The starting design is a 64-residue minibinder that lays its first strand along a strand of its target, the crossover junction endodeoxyribonuclease RuvC from Planctomycetota.

Target sequence: MGSRWRKQSTAQRLDGARVNRPTADHALVLGIDPGSAITGYAVVEVNARGDASLVEAGALRLKRSETLTQRLAALASDMDALFQEHAFTHIAVETIFSHPSHVQSALQMGHARGVVLLAAARAHVELIELAPAEVKKAICGNGRATKEQMQQAVTMQCGLAKPPTPHDVADAIAIALTASRRLKLLA

Starting binder: SNRYRWYRAGETREQKLADPDQLAWIRDLMEEVGDVDELTPEEYSESEIEFIYAAKEDYLLLVA

This is the structural model for those sequences.
Amino acid sequence: MGSRWRKQSTAQRLDGARVNRPTADHALVLGIDPGSAITGYAVVEVNARGDASLVEAGALRLKRSETLTQRLAALASDMDALFQEHAFTHIAVETIFSHPSHVQSALQMGHARGVVLLAAARAHVELIELAPAEVKKAICGNGRATKEQMQQAVTMQCGLAKPPTPHDVADAIAIALTASRRLKLLA
Amino acid sequence: SNRYRWYRAGETREQKLADPDQLAWIRDLMEEVGDVDELTPEEYSESEIEFIYAAKEDYLLLVA
């Protein structure tokens, strides 16, 4: 008697119309690795069984001859084209890690990252942010994995004929795979 | 477009190189760079150099 009352029922409150609806029975995840000159991207599909498969991967290059605003506009245009070509459900990026000795590099990545996030927001695509060590641990089993270890792990896990190059492509694939494996989908 | 497609499921390398945007992108990059043996780390980052060598591989198939 008393235990029945004590276990009550916080769950039985007036939440009868809970907004706890299941997500889609599939996902299409865009992984993005923004850099100062190269941005890696990868597209991973997740089926209803939770199986992740690589659909596309590549790189966006910002021309050295262009001004900052021209490069960011070109990046925005490439992002819009990706969103037109694919019905993404999620975008995955790493959290920014700033080191005192790498401030200029972090600022450059911040500009590119801002453009990517704005494009995703305008396309109504859900954001997943991952720590860099989290991605390395998920893909390689080691939070301090080298870029070569990451390239090899991605190659094996995606059944690729050769390691992705530049390594920014492998990093983008790793980001997309990590995010995809954390999604909860309807079965 | 500034997008280089490294991989697409179900696409062969020949199909990628038949894409006019990929072809134009590769040619524009190779014309910009010139002699890949003269690349310097002061001019190009490690990622850019890796990318230029990948694009050179595709370019050599186009001119062969």

Binder residues 2 to 9 make backbone hydrogen bonds with target V55, A57, A59 and R61, while binder W6 nestles among target L160, P163, P164 and V169. The binder's third helix covers target I38 and P166, and its glutamates reach nearby lysines and arginines. All structures and outcomes here come from comparing computed models of the interface, and none is measured.

## Variant 1: L29M

L29M is expected to make little difference. In the binder's second helix, methionine rests against target R61 just as leucine does. The starting design remains the reference, the best design so far, on which each variant is built.

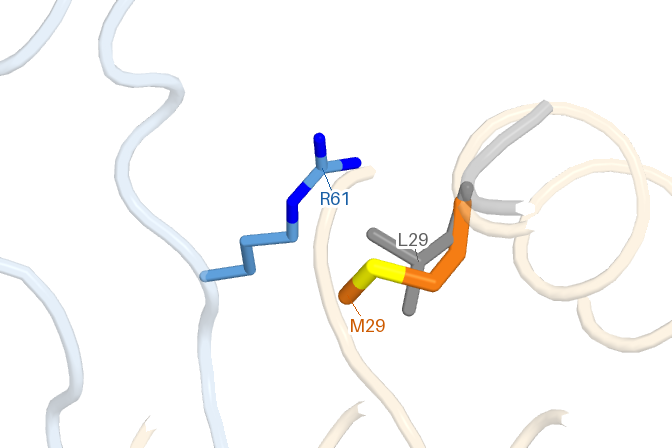
L29M beside target R61, with the old side chain gray, the new one orange and target residues blue. Each close-up shows one of several predicted models, with close polar atoms joined by dashes; the text goes by what most predictions agree on, which may be fewer bonds.

## Variant 2: I49R+A54E+A55V

I49R+A54E+A55V is expected to help, and becomes the reference. In the third helix, alanine 54 only grazes target T165, whereas glutamate forms a salt bridge with target K162. Binder positions 49 and 55 make no steady contact before or after. The new charge pair is a plausible cause, though it is not tested alone.

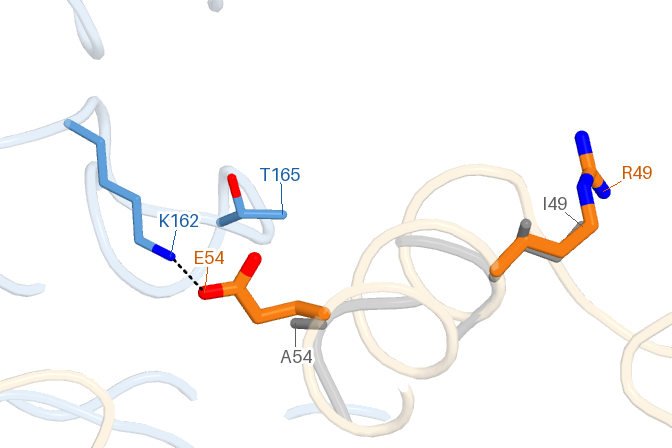
A54E and I49R, with target K162 and T165.

## Variant 3: Y7W+F51N

Together, Y7W+F51N are expected to hurt. Tryptophan keeps most of tyrosine's contacts along the strand. Asparagine gains hydrogen bonds to target H167 and D168 but leaves target A59, and binder E54 loses its salt bridge. A polar group may suit this largely nonpolar patch poorly, although either change could be responsible.

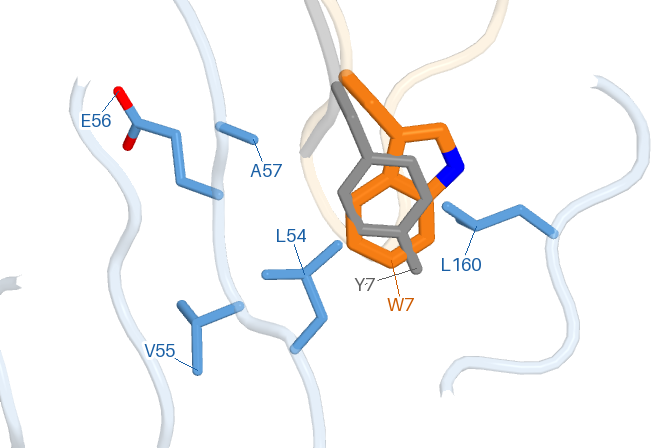
Y7W against target L54 to A57 and L160.

## Variant 4: Y7E+R8Y+Y44A

Y7E+R8Y+Y44A is expected to hurt badly. Binder position 7 stops touching target L54, V55 and E56, position 8 loses a salt bridge to that same E56, and position 44 lets go of target R64. Adding an acid while removing a base near a target glutamate may create repulsion, compounded by a looser hold on target R64.

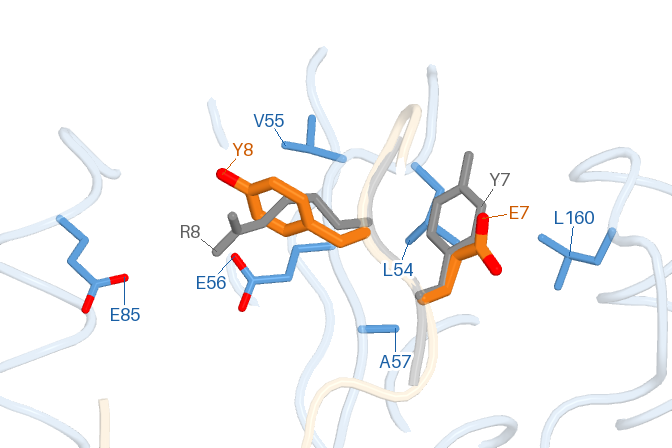
Y7E and R8Y, with target L54 to A57, E85 and L160.

## Variant 5: E32L

E32L should neither help nor hurt. This second-helix position trades a salt bridge with target R61 and a hydrogen bond to the backbone of target R64 for packing against target L62 and R64. The exchange appears roughly even.

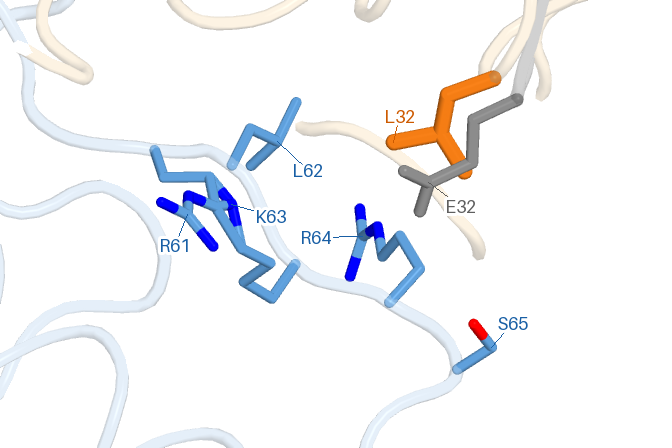
E32L beside target R61 to S65.

## Variant 6: Y7L+A9F+E43Y

The combination Y7L+A9F+E43Y is expected to hurt. All three positions keep their backbone hydrogen bonds. Leucine 7 retains side-chain contact only with target L54, while phenylalanine 9 brings much more bulk beside target V55. The contacts do not single out a cause.

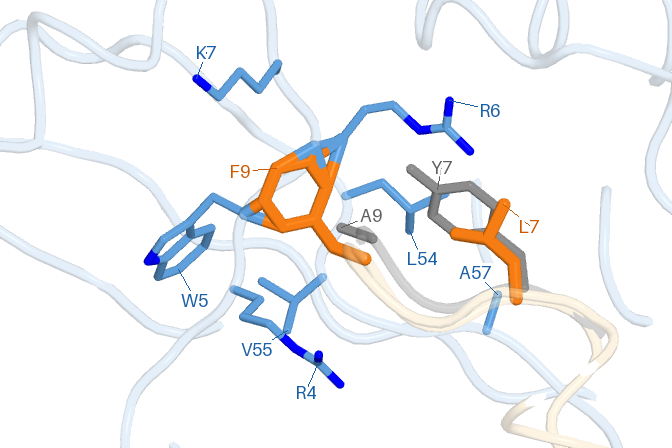
Y7L and A9F, with target R4 to K7, L54, V55 and A57.

## Variant 7: S47E+F51W

Making S47E+F51W in the third helix is expected to hurt. Glutamate gains a salt bridge with target K147, while tryptophan exchanges target A59 for T165. Two larger side chains may keep the helix from seating well, despite the added contacts.

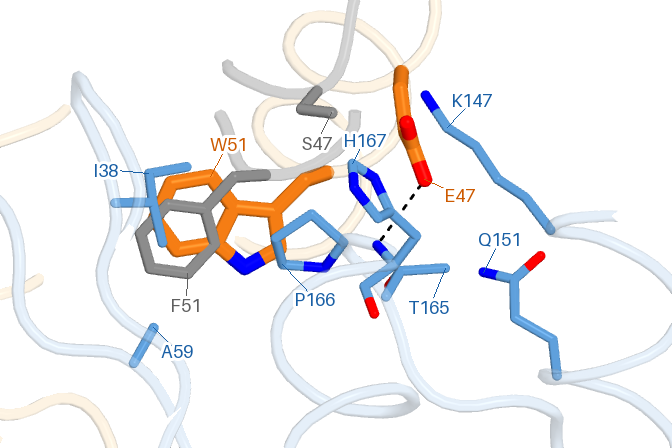
F51W and S47E among target I38, A59, K147 and T165 to H167.

## Variant 8: F51L

F51L is expected to help, and is carried forward. Leucine keeps target A59 and P166 but gives up target I38, which binder S47 now touches. Binder E48 also gains a salt bridge to target R61. A smaller side chain that stays hydrophobic may let the helix settle more comfortably.

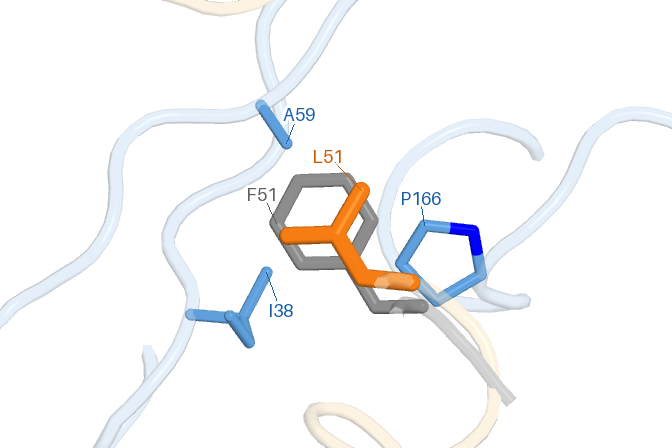
F51L with target I38, A59 and P166.

## Variant 9: R3L

Little effect is expected from R3L. At the start of the binder's strand, leucine loses arginine's salt bridges to target E56 and E85 but still lies against target Y41, L60 and L82. That packing may matter more than the charge.

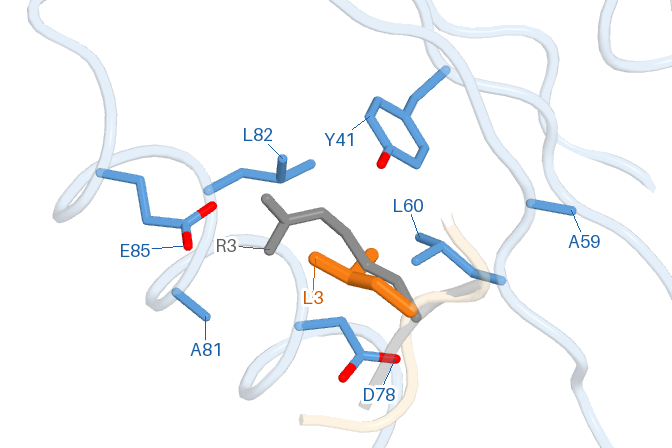
R3L among target Y41, L60, D78, L82 and E85.

## Variant 10: R3K+E48Q+L51S

R3K+E48Q+L51S is expected to hurt a great deal. Lysine preserves both of arginine's salt bridges. Glutamine 48, however, loses the bridges to target R61 and R64 and most contact with target A37 and I38, while serine 51 retains only target P166. The two helix changes are the likelier causes, in unknown shares.

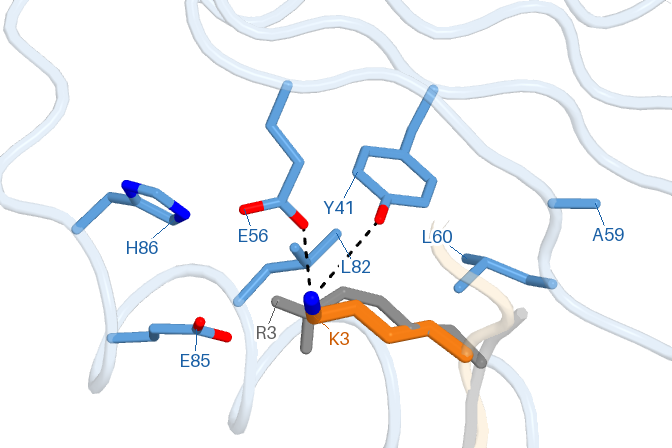
R3K with target Y41, E56, L82 and E85.

## Variant 11: Y4Q+R5L+E46D

As a group, Y4Q+R5L+E46D are expected to hurt. The two strand positions keep their contacts with target A59 and E56, but the shorter aspartate 46 no longer reaches target K147. That lost salt bridge may explain the result, though the strand changes could also affect the binder's own fold.

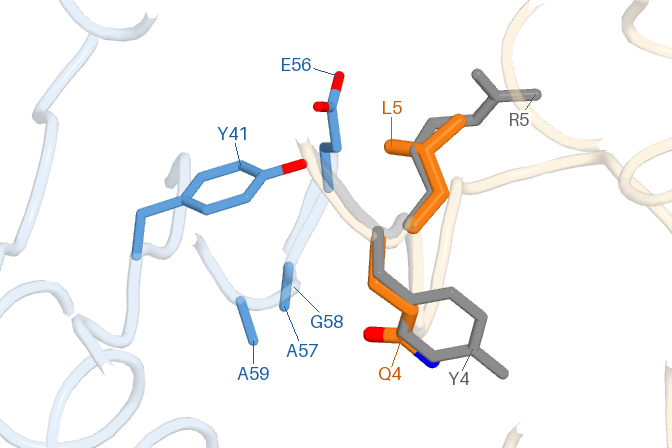
Y4Q and R5L beside target Y41 and E56 to A59.

## Variant 12: A9I+E50N

A9I+E50N is expected to be neutral. Isoleucine holds target V55 as alanine does. Asparagine stays against target P166 but drops a hydrogen bond to the backbone of target H167, apparently at little cost.

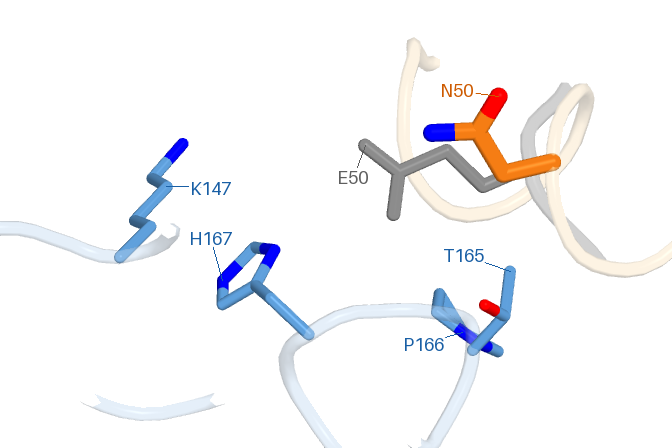
E50N near target K147 and T165 to H167.

## Variant 13: S47Q+E50D

No clear shift is expected with S47Q+E50D. Glutamine exchanges serine's contacts with target I38 and D168 for a hydrogen bond to target H167, and aspartate keeps only target P166. This part of the helix seems to accept several polar arrangements.

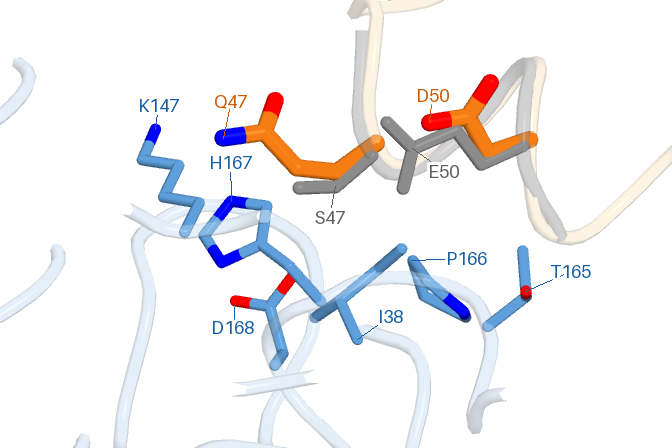
S47Q and E50D, with target I38, K147 and T165 to D168.

## Variant 14: R3Y+E43Q

R3Y+E43Q is expected to leave things much as they are. Tyrosine covers target Y41, L60, A81 and L82, with a hydrogen bond to target E85 in place of the salt bridges, again suggesting that packing suffices. Binder position 43 only brushes target R64 either way.

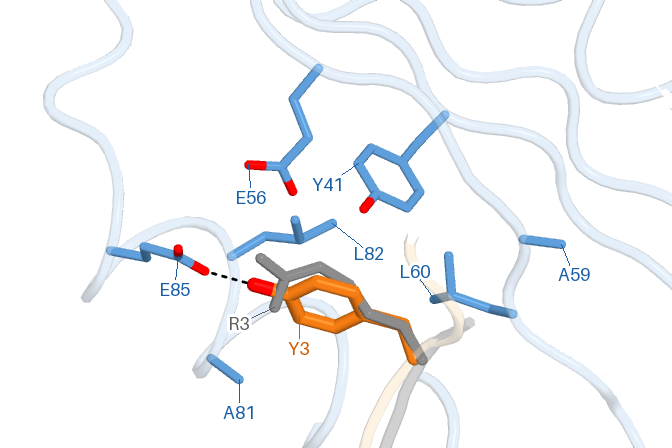
R3Y among target Y41, L60, A81, L82 and E85.

## Variant 15: E50D

Alone, E50D is expected neither to help nor to hurt. The shorter acid still touches target P166 but loses the bond to the backbone of target H167, a residue that binder S47 now hydrogen-bonds to. The reference stays as it is.

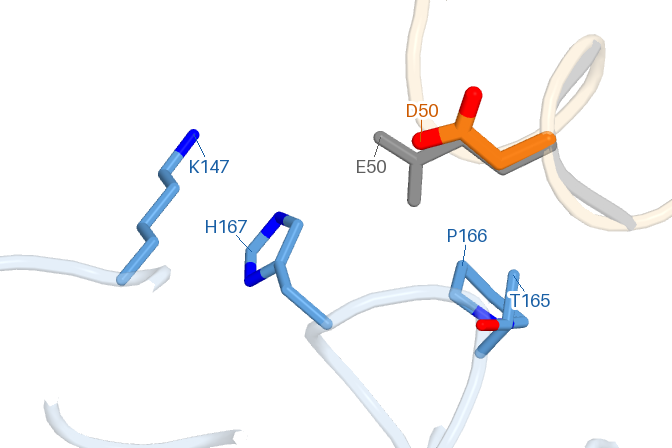
E50D near target K147 and T165 to H167.

## Variant 16: W25F+E38S

W25F+E38S is expected to help, so both changes join the reference. In the second helix, phenylalanine settles against target R61, which tryptophan only skims, and binder N2 gains backbone pairing with the same arginine. Binder loop position 38 has no steady contact in either form. A better fit around target R61 is the likely explanation, but neither change is isolated.

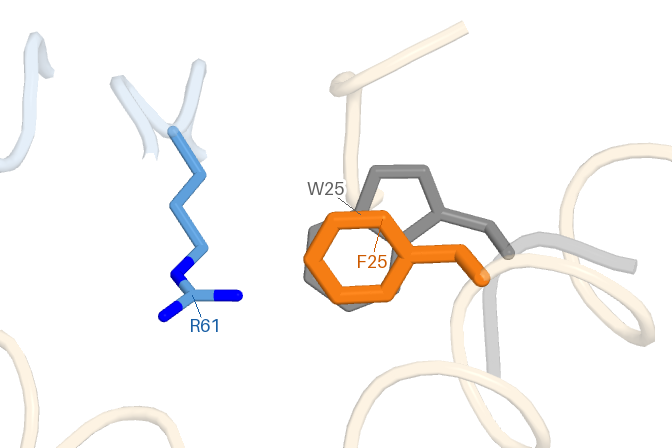
W25F beside target R61.

## Variant 17: Y7Q

Y7Q is expected to have little effect, and is not kept. Glutamine preserves the backbone bond to target A57 while losing tyrosine's packing against target L54, V55, E56 and L160. Lost packing at binder position 7 is therefore unlikely, by itself, to explain variants 4 and 6.

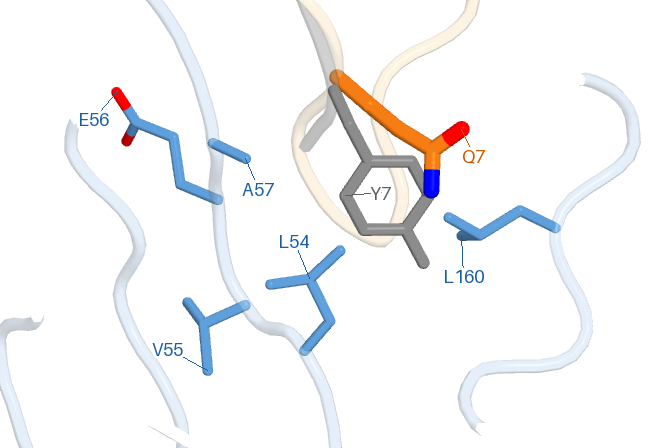
Y7Q with target L54 to A57 and L160.

## What the target wants

The best design is variant 16, which carries W25F+E38S+I49R+F51L+A54E+A55V. Its interface is confidently predicted and ranks far above that of the start.

Its sequence: SNRYRWYRAGETREQKLADPDQLAFIRDLMEEVGDVDSLTPEEYSESERELIYEVKEDYLLLVA

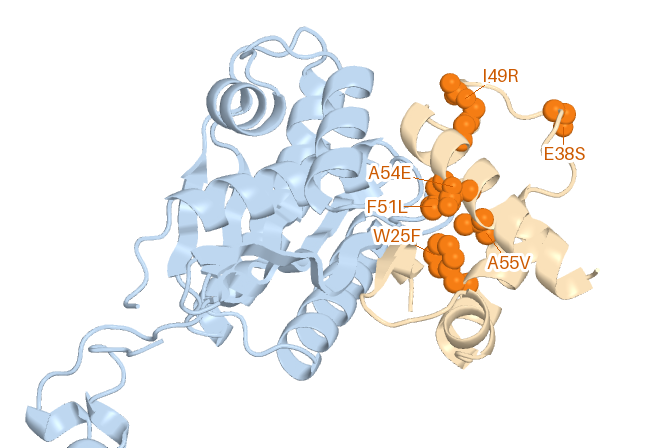
The final complex, with the target pale blue, the binder pale orange and side chains that differ from the start as orange spheres.

The predictions favor a binder strand paired with target V55 to R61. Binder W6 is extensively packed, though never varied. Binder position 3 accepts arginine, leucine or tyrosine, each large enough to cover target Y41, L60 and L82, and position 7 can do without its ring.

In the binder's helices, the models favor glutamates at 46, 48 and 54, facing target K147, the R61 and R64 pair, and K162 respectively. They prefer leucine at 51 and probably phenylalanine at 25, while 47 and 50 tolerate several polar side chains. Of these preferences, only leucine 51 rests on a single change.

The warnings all come from combined changes. With that caveat, the predictions argue against a polar or very bulky residue at binder position 51, neutralizing 48, shortening 46, or making the strand more negative beside target E56.